# Minibinder variants against a Microgenomates sortase

A protein surface that mixes nonpolar side chains with charges and polar backbone sets a binder two tasks: to cover the oily groups, and to compensate the polar ones for the water they lose. The target here is such a surface, on a sortase from the Microgenomates group. All structures and outcomes are computed, by assessing predicted interfaces, and none is measured.

Target sequence: MEFLLSKVLKKSGSSLLIPLGLFLFFLGASHYYQLRVLSFTKTPDRAKISQGGELPAQITIPSIKIDHPIDIGSIIDGVWQISYSHPTFLDSSARPHTAGNIVIYGHNKKTIFGNLPYLSIGQKIFIKTQDGKIYTYEVYKKEFVKPDRVDLVSPTDFEELTLYTCWGLFDSQRVVIKAKPI

Starting minibinder, 93 residues: MEYVLAELLFKMNDGIIIALAREENDNGDLYAVFEFKDEDGDWWSYGAYLIENIEQFKEVYEGNFELLKLLFDDEEEFEEFKKKFEEFIKKVQ

Backbone model:
Amino acid sequence: MEFLLSKVLKKSGSSLLIPLGLFLFFLGASHYYQLRVLSFTKTPDRAKISQGGELPAQITIPSIKIDHPIDIGSIIDGVWQISYSHPTFLDSSARPHTAGNIVIYGHNKKTIFGNLPYLSIGQKIFIKTQDGKIYTYEVYKKEFVKPDRVDLVSPTDFEELTLYTCWGLFDSQRVVIKAKPI
Amino acid sequence: MEYVLAELLFKMNDGIIIALAREENDNGDLYAVFEFKDEDGDWWSYGAYLIENIEQFKEVYEGNFELLKLLFDDEEEFEEFKKKFEEFIKKVQ
């Protein structure tokens, strides 16, 4: 979104008088989207069971050349904290090797989660936790959704891994990967 | 920028990749991709649409031409892109 919006503003600026109304609209839209990058329209509930698991520290997906540390983030006033250099684990979600939905998200930069759309059903995801143990997950679903699908990042009664990033022009959608422990 | 796919079948200029791409592994899945380089030199992926054939590739890009116009400096550059795109489609059909 930010890149495309910036490009549009550059294209229109040299030969136009920018009306006050257009100027204020673009400022407001830019501010709104910067605050809401990677957010969903509602805040998911906290995981019920957060005991006994270790925090995820590294994610590796060989098929799409992902091998990154994992930073920790929270939701503050409906805004999901974002790492600018790594994928982010939602601290209110479940931890690896526990019942519940493990949520890890990141920017659609090619050096973070930009390659998620190329992940296929049956491909493997490896999560190393802070204690050095490695847990393996297998992709079973890939969905392209609007940000009103908060159910996909909400708690579950069974262990699963959810990865997501922005998708579509102007970051209008999310690509969501679901994987099961194996 | 390094792709996980085996082949980029079409690429446009230094800062914009609008491409027919093939998966690096042996299935040969085809994607219509939209990737853009920001001012800091970082690449971003805004679309990767799984397609079955070249007609679907054509449909993805033609269905987005009005939005794609916004990425070009002027209409002449966009028309040049459209001409190159059409020539590529004829070549691979």

Every mutation is in the binder. Each design is built on and compared with the reference, the best design up to that point.

## The binder's sheet and helix

The Y31M+K37W+W43Q design is predicted to be a worse binder than the starting reference. It removes aromatic rings from strands 3 and 4 and puts one in place of a strand 3 lysine. Neither it nor the start docks reliably, so contacts cannot explain the difference.

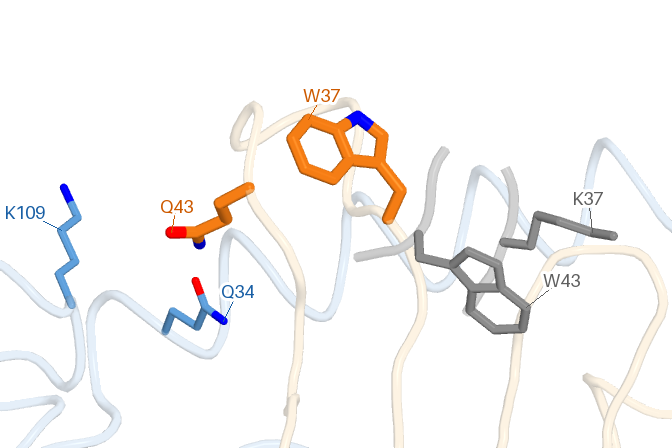
W43Q and K37W near target Gln34 and Lys109, with the old binder overlaid on the new pose, old side chains gray, new ones orange and target residues blue. Each close-up shows one of several predicted models, with close polar atoms joined by dashes; the discussion ignores those that don't recur across predictions.

F36V+K37M+D38Y weakens predicted binding. It shrinks a phenylalanine and removes two adjacent charges on strand 3, and the binder's placement remains uncertain.

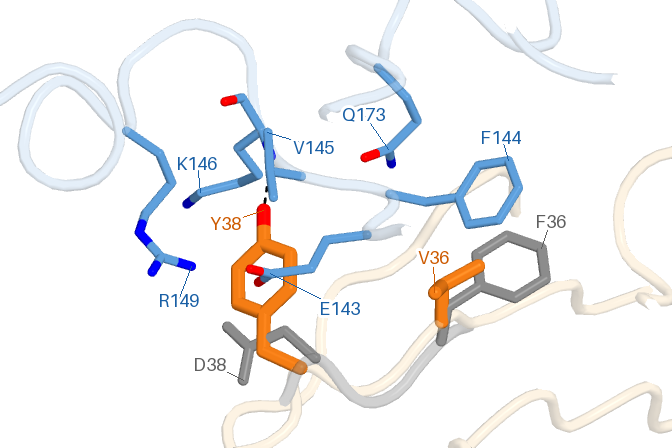
D38Y and F36V near target Phe144, Lys146 and Arg149, with the old binder overlaid on the new pose.

The W43Q+L67M+F72Q mutations compromise computed affinity. Glutamine replaces aromatics in strand 4 and a loop, while a helix leucine becomes the more flexible methionine. Lost nonpolar surface may matter, but there is no dependable complex to show it.

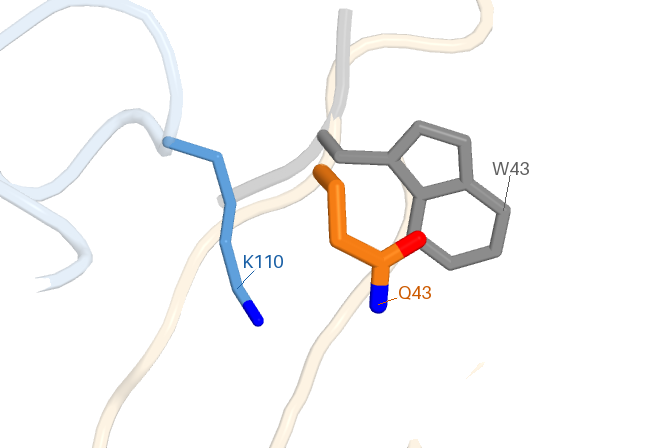
W43Q beside target Lys110.

The M1D+E24K design is expected to bind less well than the reference. It adds an acid at the amino terminus and reverses a charge on strand 2, again without a defined binding mode.

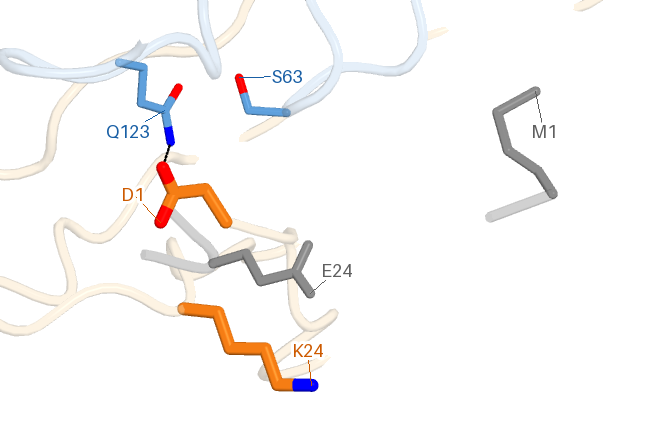
M1D and E24K near target Ser63 and Gln123, with the old binder overlaid on the new pose.

F34V+F36Q weakens modelled binding. Two strand 3 phenylalanines give way to smaller side chains, one of them polar. The docking is too doubtful to suggest a cause.

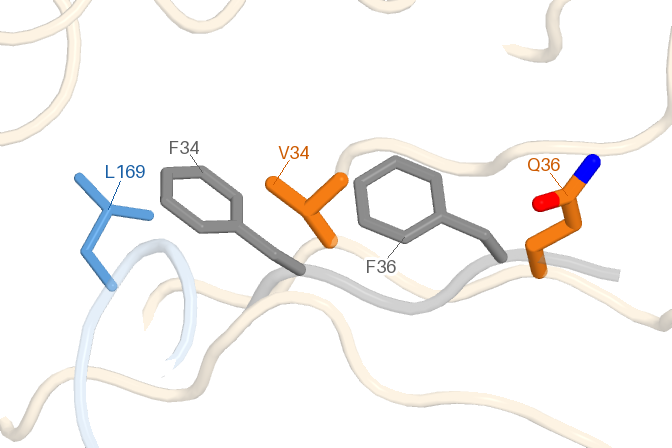
F36Q and F34V near target Leu169, with the old binder overlaid on the new pose.

The E35K+L70K mutations lower predicted affinity. Lysines on strand 3 and the helix make the binder more positive, which may suit this lysine-rich site poorly, although no reliable contacts support that inference.

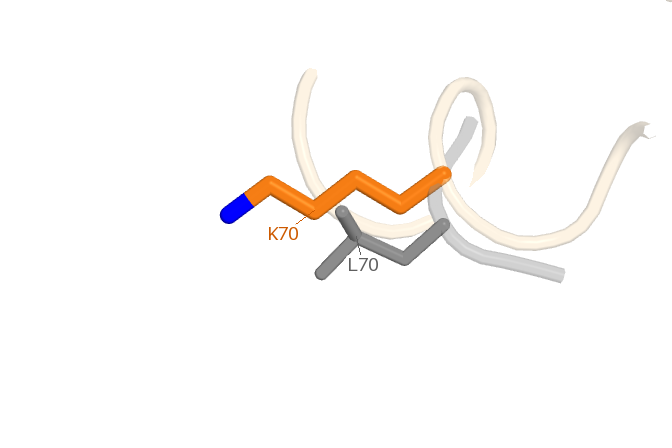
L70K, with the old binder overlaid on the new pose and no target residue near enough to draw.

The E2I+Y46K+L71E design is predicted to be a better binder and becomes the reference. The complex now has a well-defined arrangement. On strand 4, binder Lys46 makes backbone hydrogen bonds with target Gly168 and Leu169, lies against that leucine, and forms a salt bridge with target Asp171. Lysine offers both a nonpolar stem and a positive tip, whereas tyrosine has no charge to pair with the acid. Binder Ile2 and Glu71 only graze target Lys110 and Phe170, respectively. The contacts point toward position 46, but the three mutations are not tested separately.

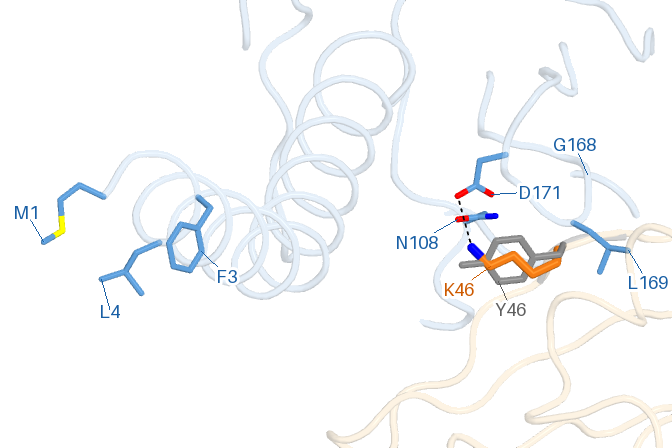
Y46K among target residues including Leu4, Gly168, Leu169 and Asp171.

## Positions facing target Lys110, Tyr118, Ser120 and Leu169

N25L+L30K+V33S greatly weakens predicted binding. In the reference, binder Asn25 on strand 2 hydrogen-bonds to target Ser120. On strand 3, Val33 rests against target Tyr118, while Leu30 has no lasting contact. The variant loses its defined placement. Serine may cover the tyrosine ring poorly, or lysine may disturb the binder's own packing.

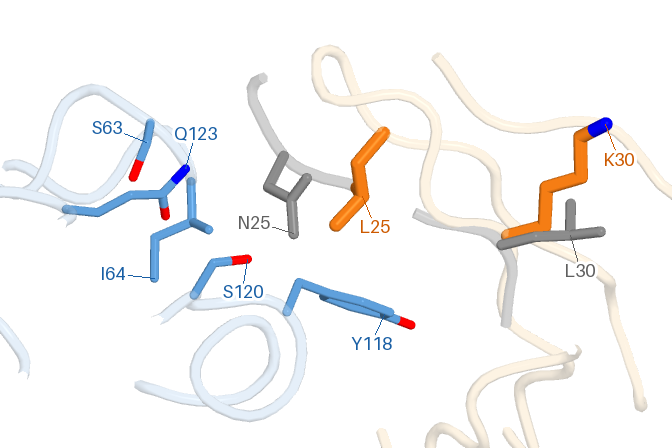
N25L and L30K near target Tyr118, Ser120 and Gln123.

The M1D+E35W+N64W mutations severely compromise computed affinity. Binder Met1 only brushes target Lys65 in the reference, but Glu35 on strand 3 forms a salt bridge with target Lys110, and Asn64 on the helix meets target Leu169. Tryptophan cannot replace the charge pair and may be too bulky at either position. No reliable complex remains.

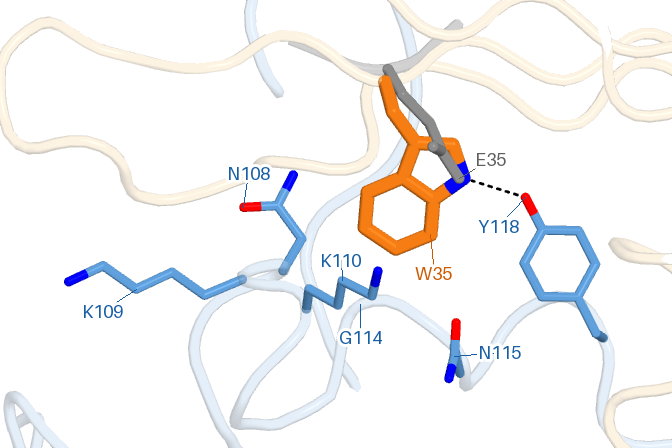
E35W near target Lys110, Asn115 and Tyr118.

The N25K+L67M+E71L design is modelled as a worse binder than the reference. Binder position 25 trades its hydrogen bond to target Ser120 for a faint contact with target Gln123. On the helix, Met67 still covers target Leu169 and Phe170, while position 71 loses its light touch on that phenylalanine. The poorly compensated hydrogen bond is one plausible cost.

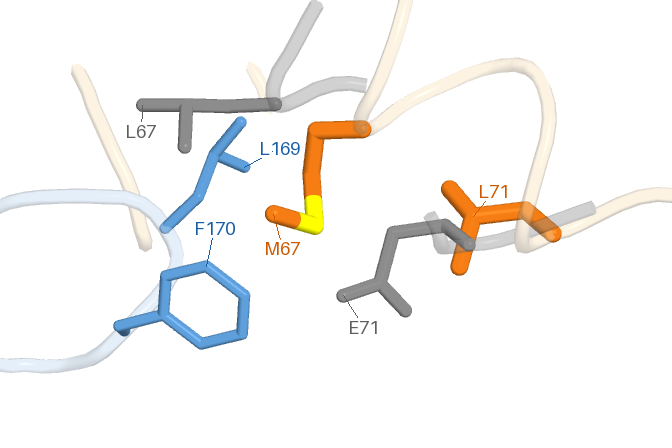
L67M and E71L beside target Leu169 and Phe170.

D26N+L68S sharply weakens expected binding, and the docking becomes uncertain. The old contacts explain little: binder Asp26, in a loop, has no steady partner, and Leu68 only skims target Leu169. Serine may instead destabilize the helix or its packing within the binder.

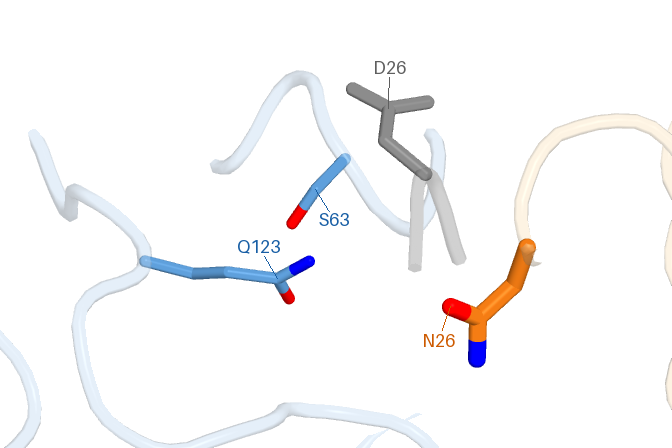
D26N near target Ser63 and Gln123, with the variant overlaid on the earlier pose.

The D29E+F34I mutations greatly boost predicted affinity, and both carry forward. On strand 3, the longer Glu29 keeps the hydrogen bond to target Ser120, while Ile34 touches target Leu169 less than phenylalanine does. These contacts do not account for so large a gain, though extra reach and reduced bulk might let the sheet settle better.

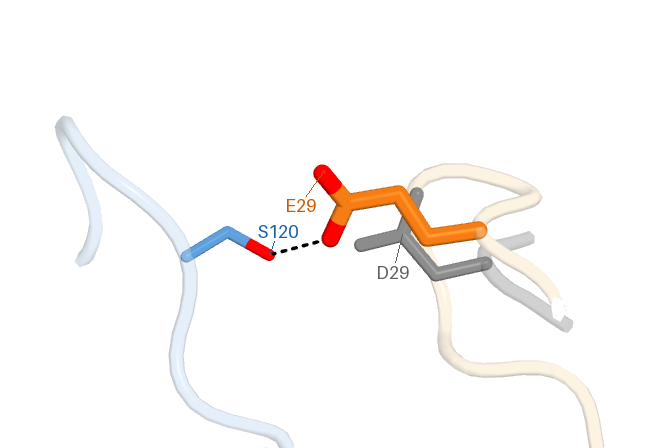
D29E beside target Ser120.

## Positions facing the target's loops and amino-terminal helix

The I2R+N27Q+W43D design is predicted to be a far worse binder than the new reference. Before mutation, binder Ile2 lies against target Ile64, Asn115 and Tyr118, and binder Asn27 hydrogen-bonds to target Ser120. Trp43, on strand 4, pairs with the backbone of target Lys110 and packs against that residue. The variant has no trustworthy placement, possibly because charged groups replace two nonpolar contact surfaces.

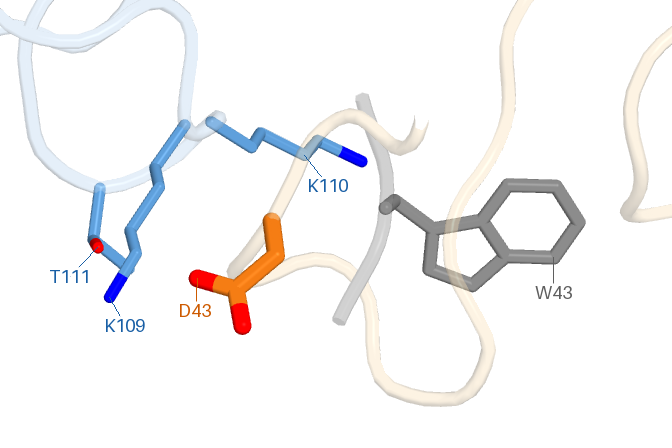
W43D near target Lys109, Lys110 and Thr111.

D26Y+W44Y+L67M strongly weakens modelled binding and leaves the complex ill-defined. In the reference, binder Trp44 on strand 4 spans target His107, Asn108 and Lys109, a stretch that the smaller tyrosine may cover less well. Binder Asp26 grazes target Ser63, and binder Leu67 covers target Leu169 and Phe170, so those mutations may also contribute.

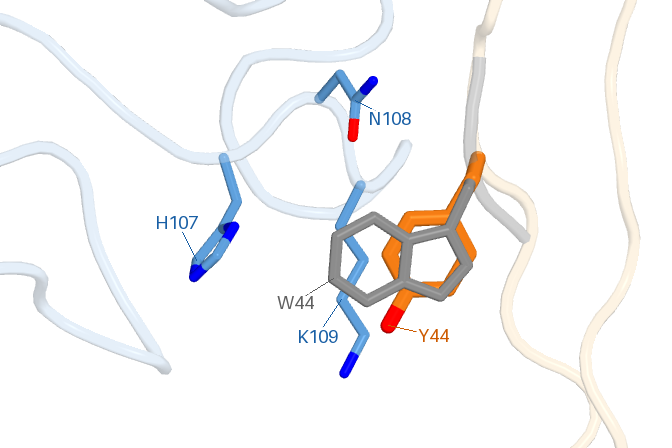
W44Y beside target His107, Asn108 and Lys109.

The N25L+L67K+E71L mutations boost computed affinity and pass into the reference. Binder Leu25 gives up hydrogen bonds to target Ser120 and the Tyr118 backbone, and packs against that tyrosine instead. Binder Lys67 retains contact with target Leu169 and Phe170, presumably through its hydrocarbon stem. The restored Leu71 keeps target Phe170, adds target Leu4, and makes a backbone hydrogen bond to target Lys7.

Elsewhere, binder Met12 and Asp14 engage target Lys7, by packing and a salt bridge respectively, and binder Ile16 meets target Phe3. Binder Met1 loses a backbone hydrogen bond with target Ser63. Wider coverage of the target's helix plausibly outweighs the losses. N25L and E71L each also occur in a poorer design, so their value may depend on the surrounding sequence.

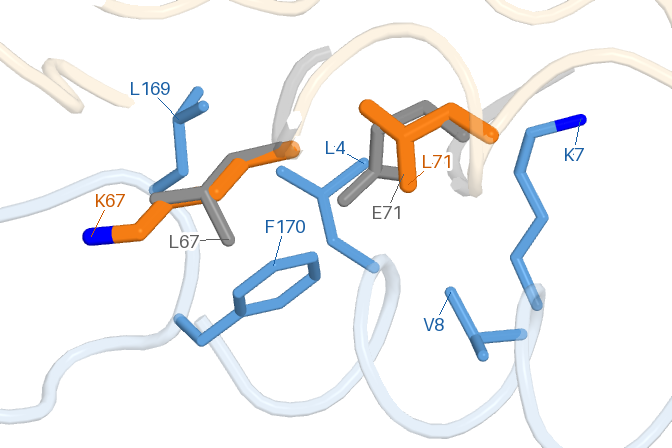
E71L and L67K near target Leu4, Lys7, Leu169 and Phe170, with the old binder overlaid on the new pose.

The D38F+W43E+K69L design is expected to bind far less well than the reference, and it docks unreliably. The replaced binder residues are Asp38, against target Phe3; Trp43, against target Lys110; and Lys69, just within reach of target Lys11. Every design with glutamine, aspartate or glutamate at position 43 fares worse. This suggests that ring packing matters more there than an opposite charge, although the position never changes alone.

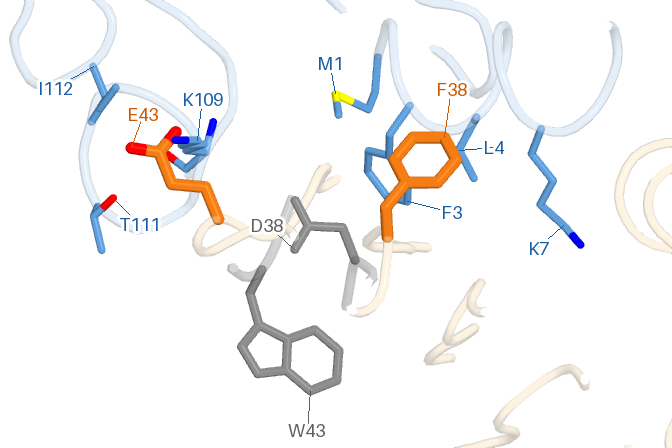
D38F and W43E near target Phe3, Lys109 and Thr111, with the variant overlaid on the earlier pose.

D14E+W44F+K46E greatly weakens predicted binding. Binder Glu14 preserves the salt bridge to target Lys7, but the smaller Phe44 loses target Phe3 and His107. Binder Glu46 keeps the backbone bond to target Gly168 and the packing against target Leu169, and gains a hydrogen bond to target Asn108. However, it puts a negative charge beside target Asp171 in place of a salt bridge. Repulsion and reduced aromatic coverage probably both contribute.

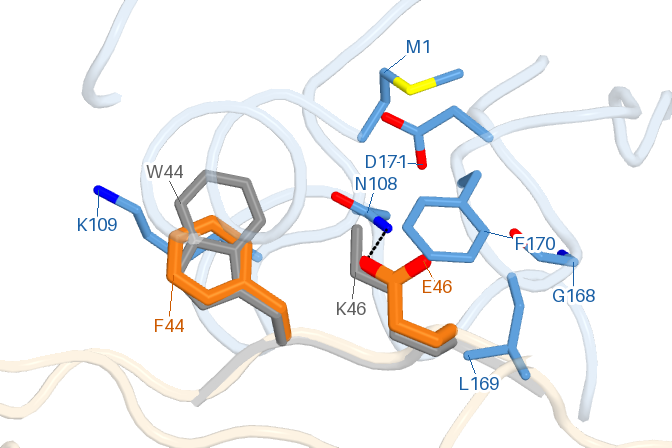
K46E and W44F near target Asn108, Lys109, Leu169 and Asp171.

## The assembled interface

The best design overall carries E2I+N25L+D29E+F34I+Y46K+L67K, with position 71 back at leucine. It is predicted to bind far better than the start, through a confidently modelled interface.

Final sequence: MIYVLAELLFKMNDGIIIALAREELDNGELYAVIEFKDEDGDWWSKGAYLIENIEQFKEVYEGNFEKLKLLFDDEEEFEEFKKKFEEFIKKVQ

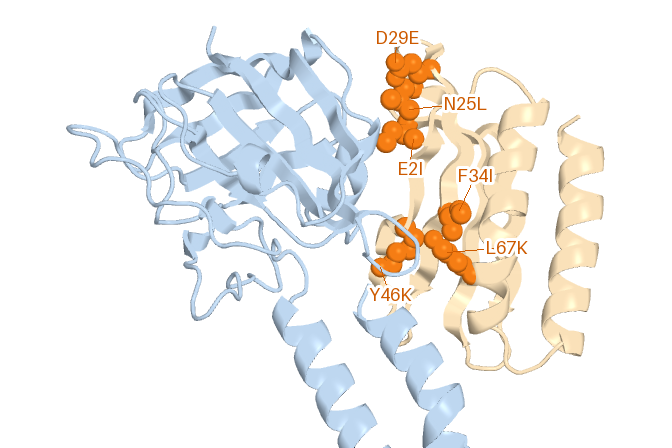
The final complex, with the target pale blue, the binder pale orange and side chains that differ from the start as orange spheres.

The predictions favor a binder whose strand 4 hydrogen-bonds to the target's backbone at Asn108, Lys110 and Gly168. That strand does best with tryptophans at 43 and 44, and with a lysine at 46 opposite target Asp171. Acids at binder positions 14, 35 and 42 pair with target Lys7, Lys110 and Lys109, respectively, and binder Glu29 hydrogen-bonds to target Ser120.

Nonpolar coverage is favored around these polar anchors. Binder Ile2, Leu25, Tyr31 and Val33 gather on target Tyr118, while binder Phe36, Lys67, Leu68 and Leu71 cover the patch formed by target Phe3, Leu4, Leu169 and Phe170. Although mutations are only assessed in groups, the predictions argue against an acid at binder position 46, smaller rings at 44, polar replacements at 43, loss of the acid at 35, and serine at 33 or 68.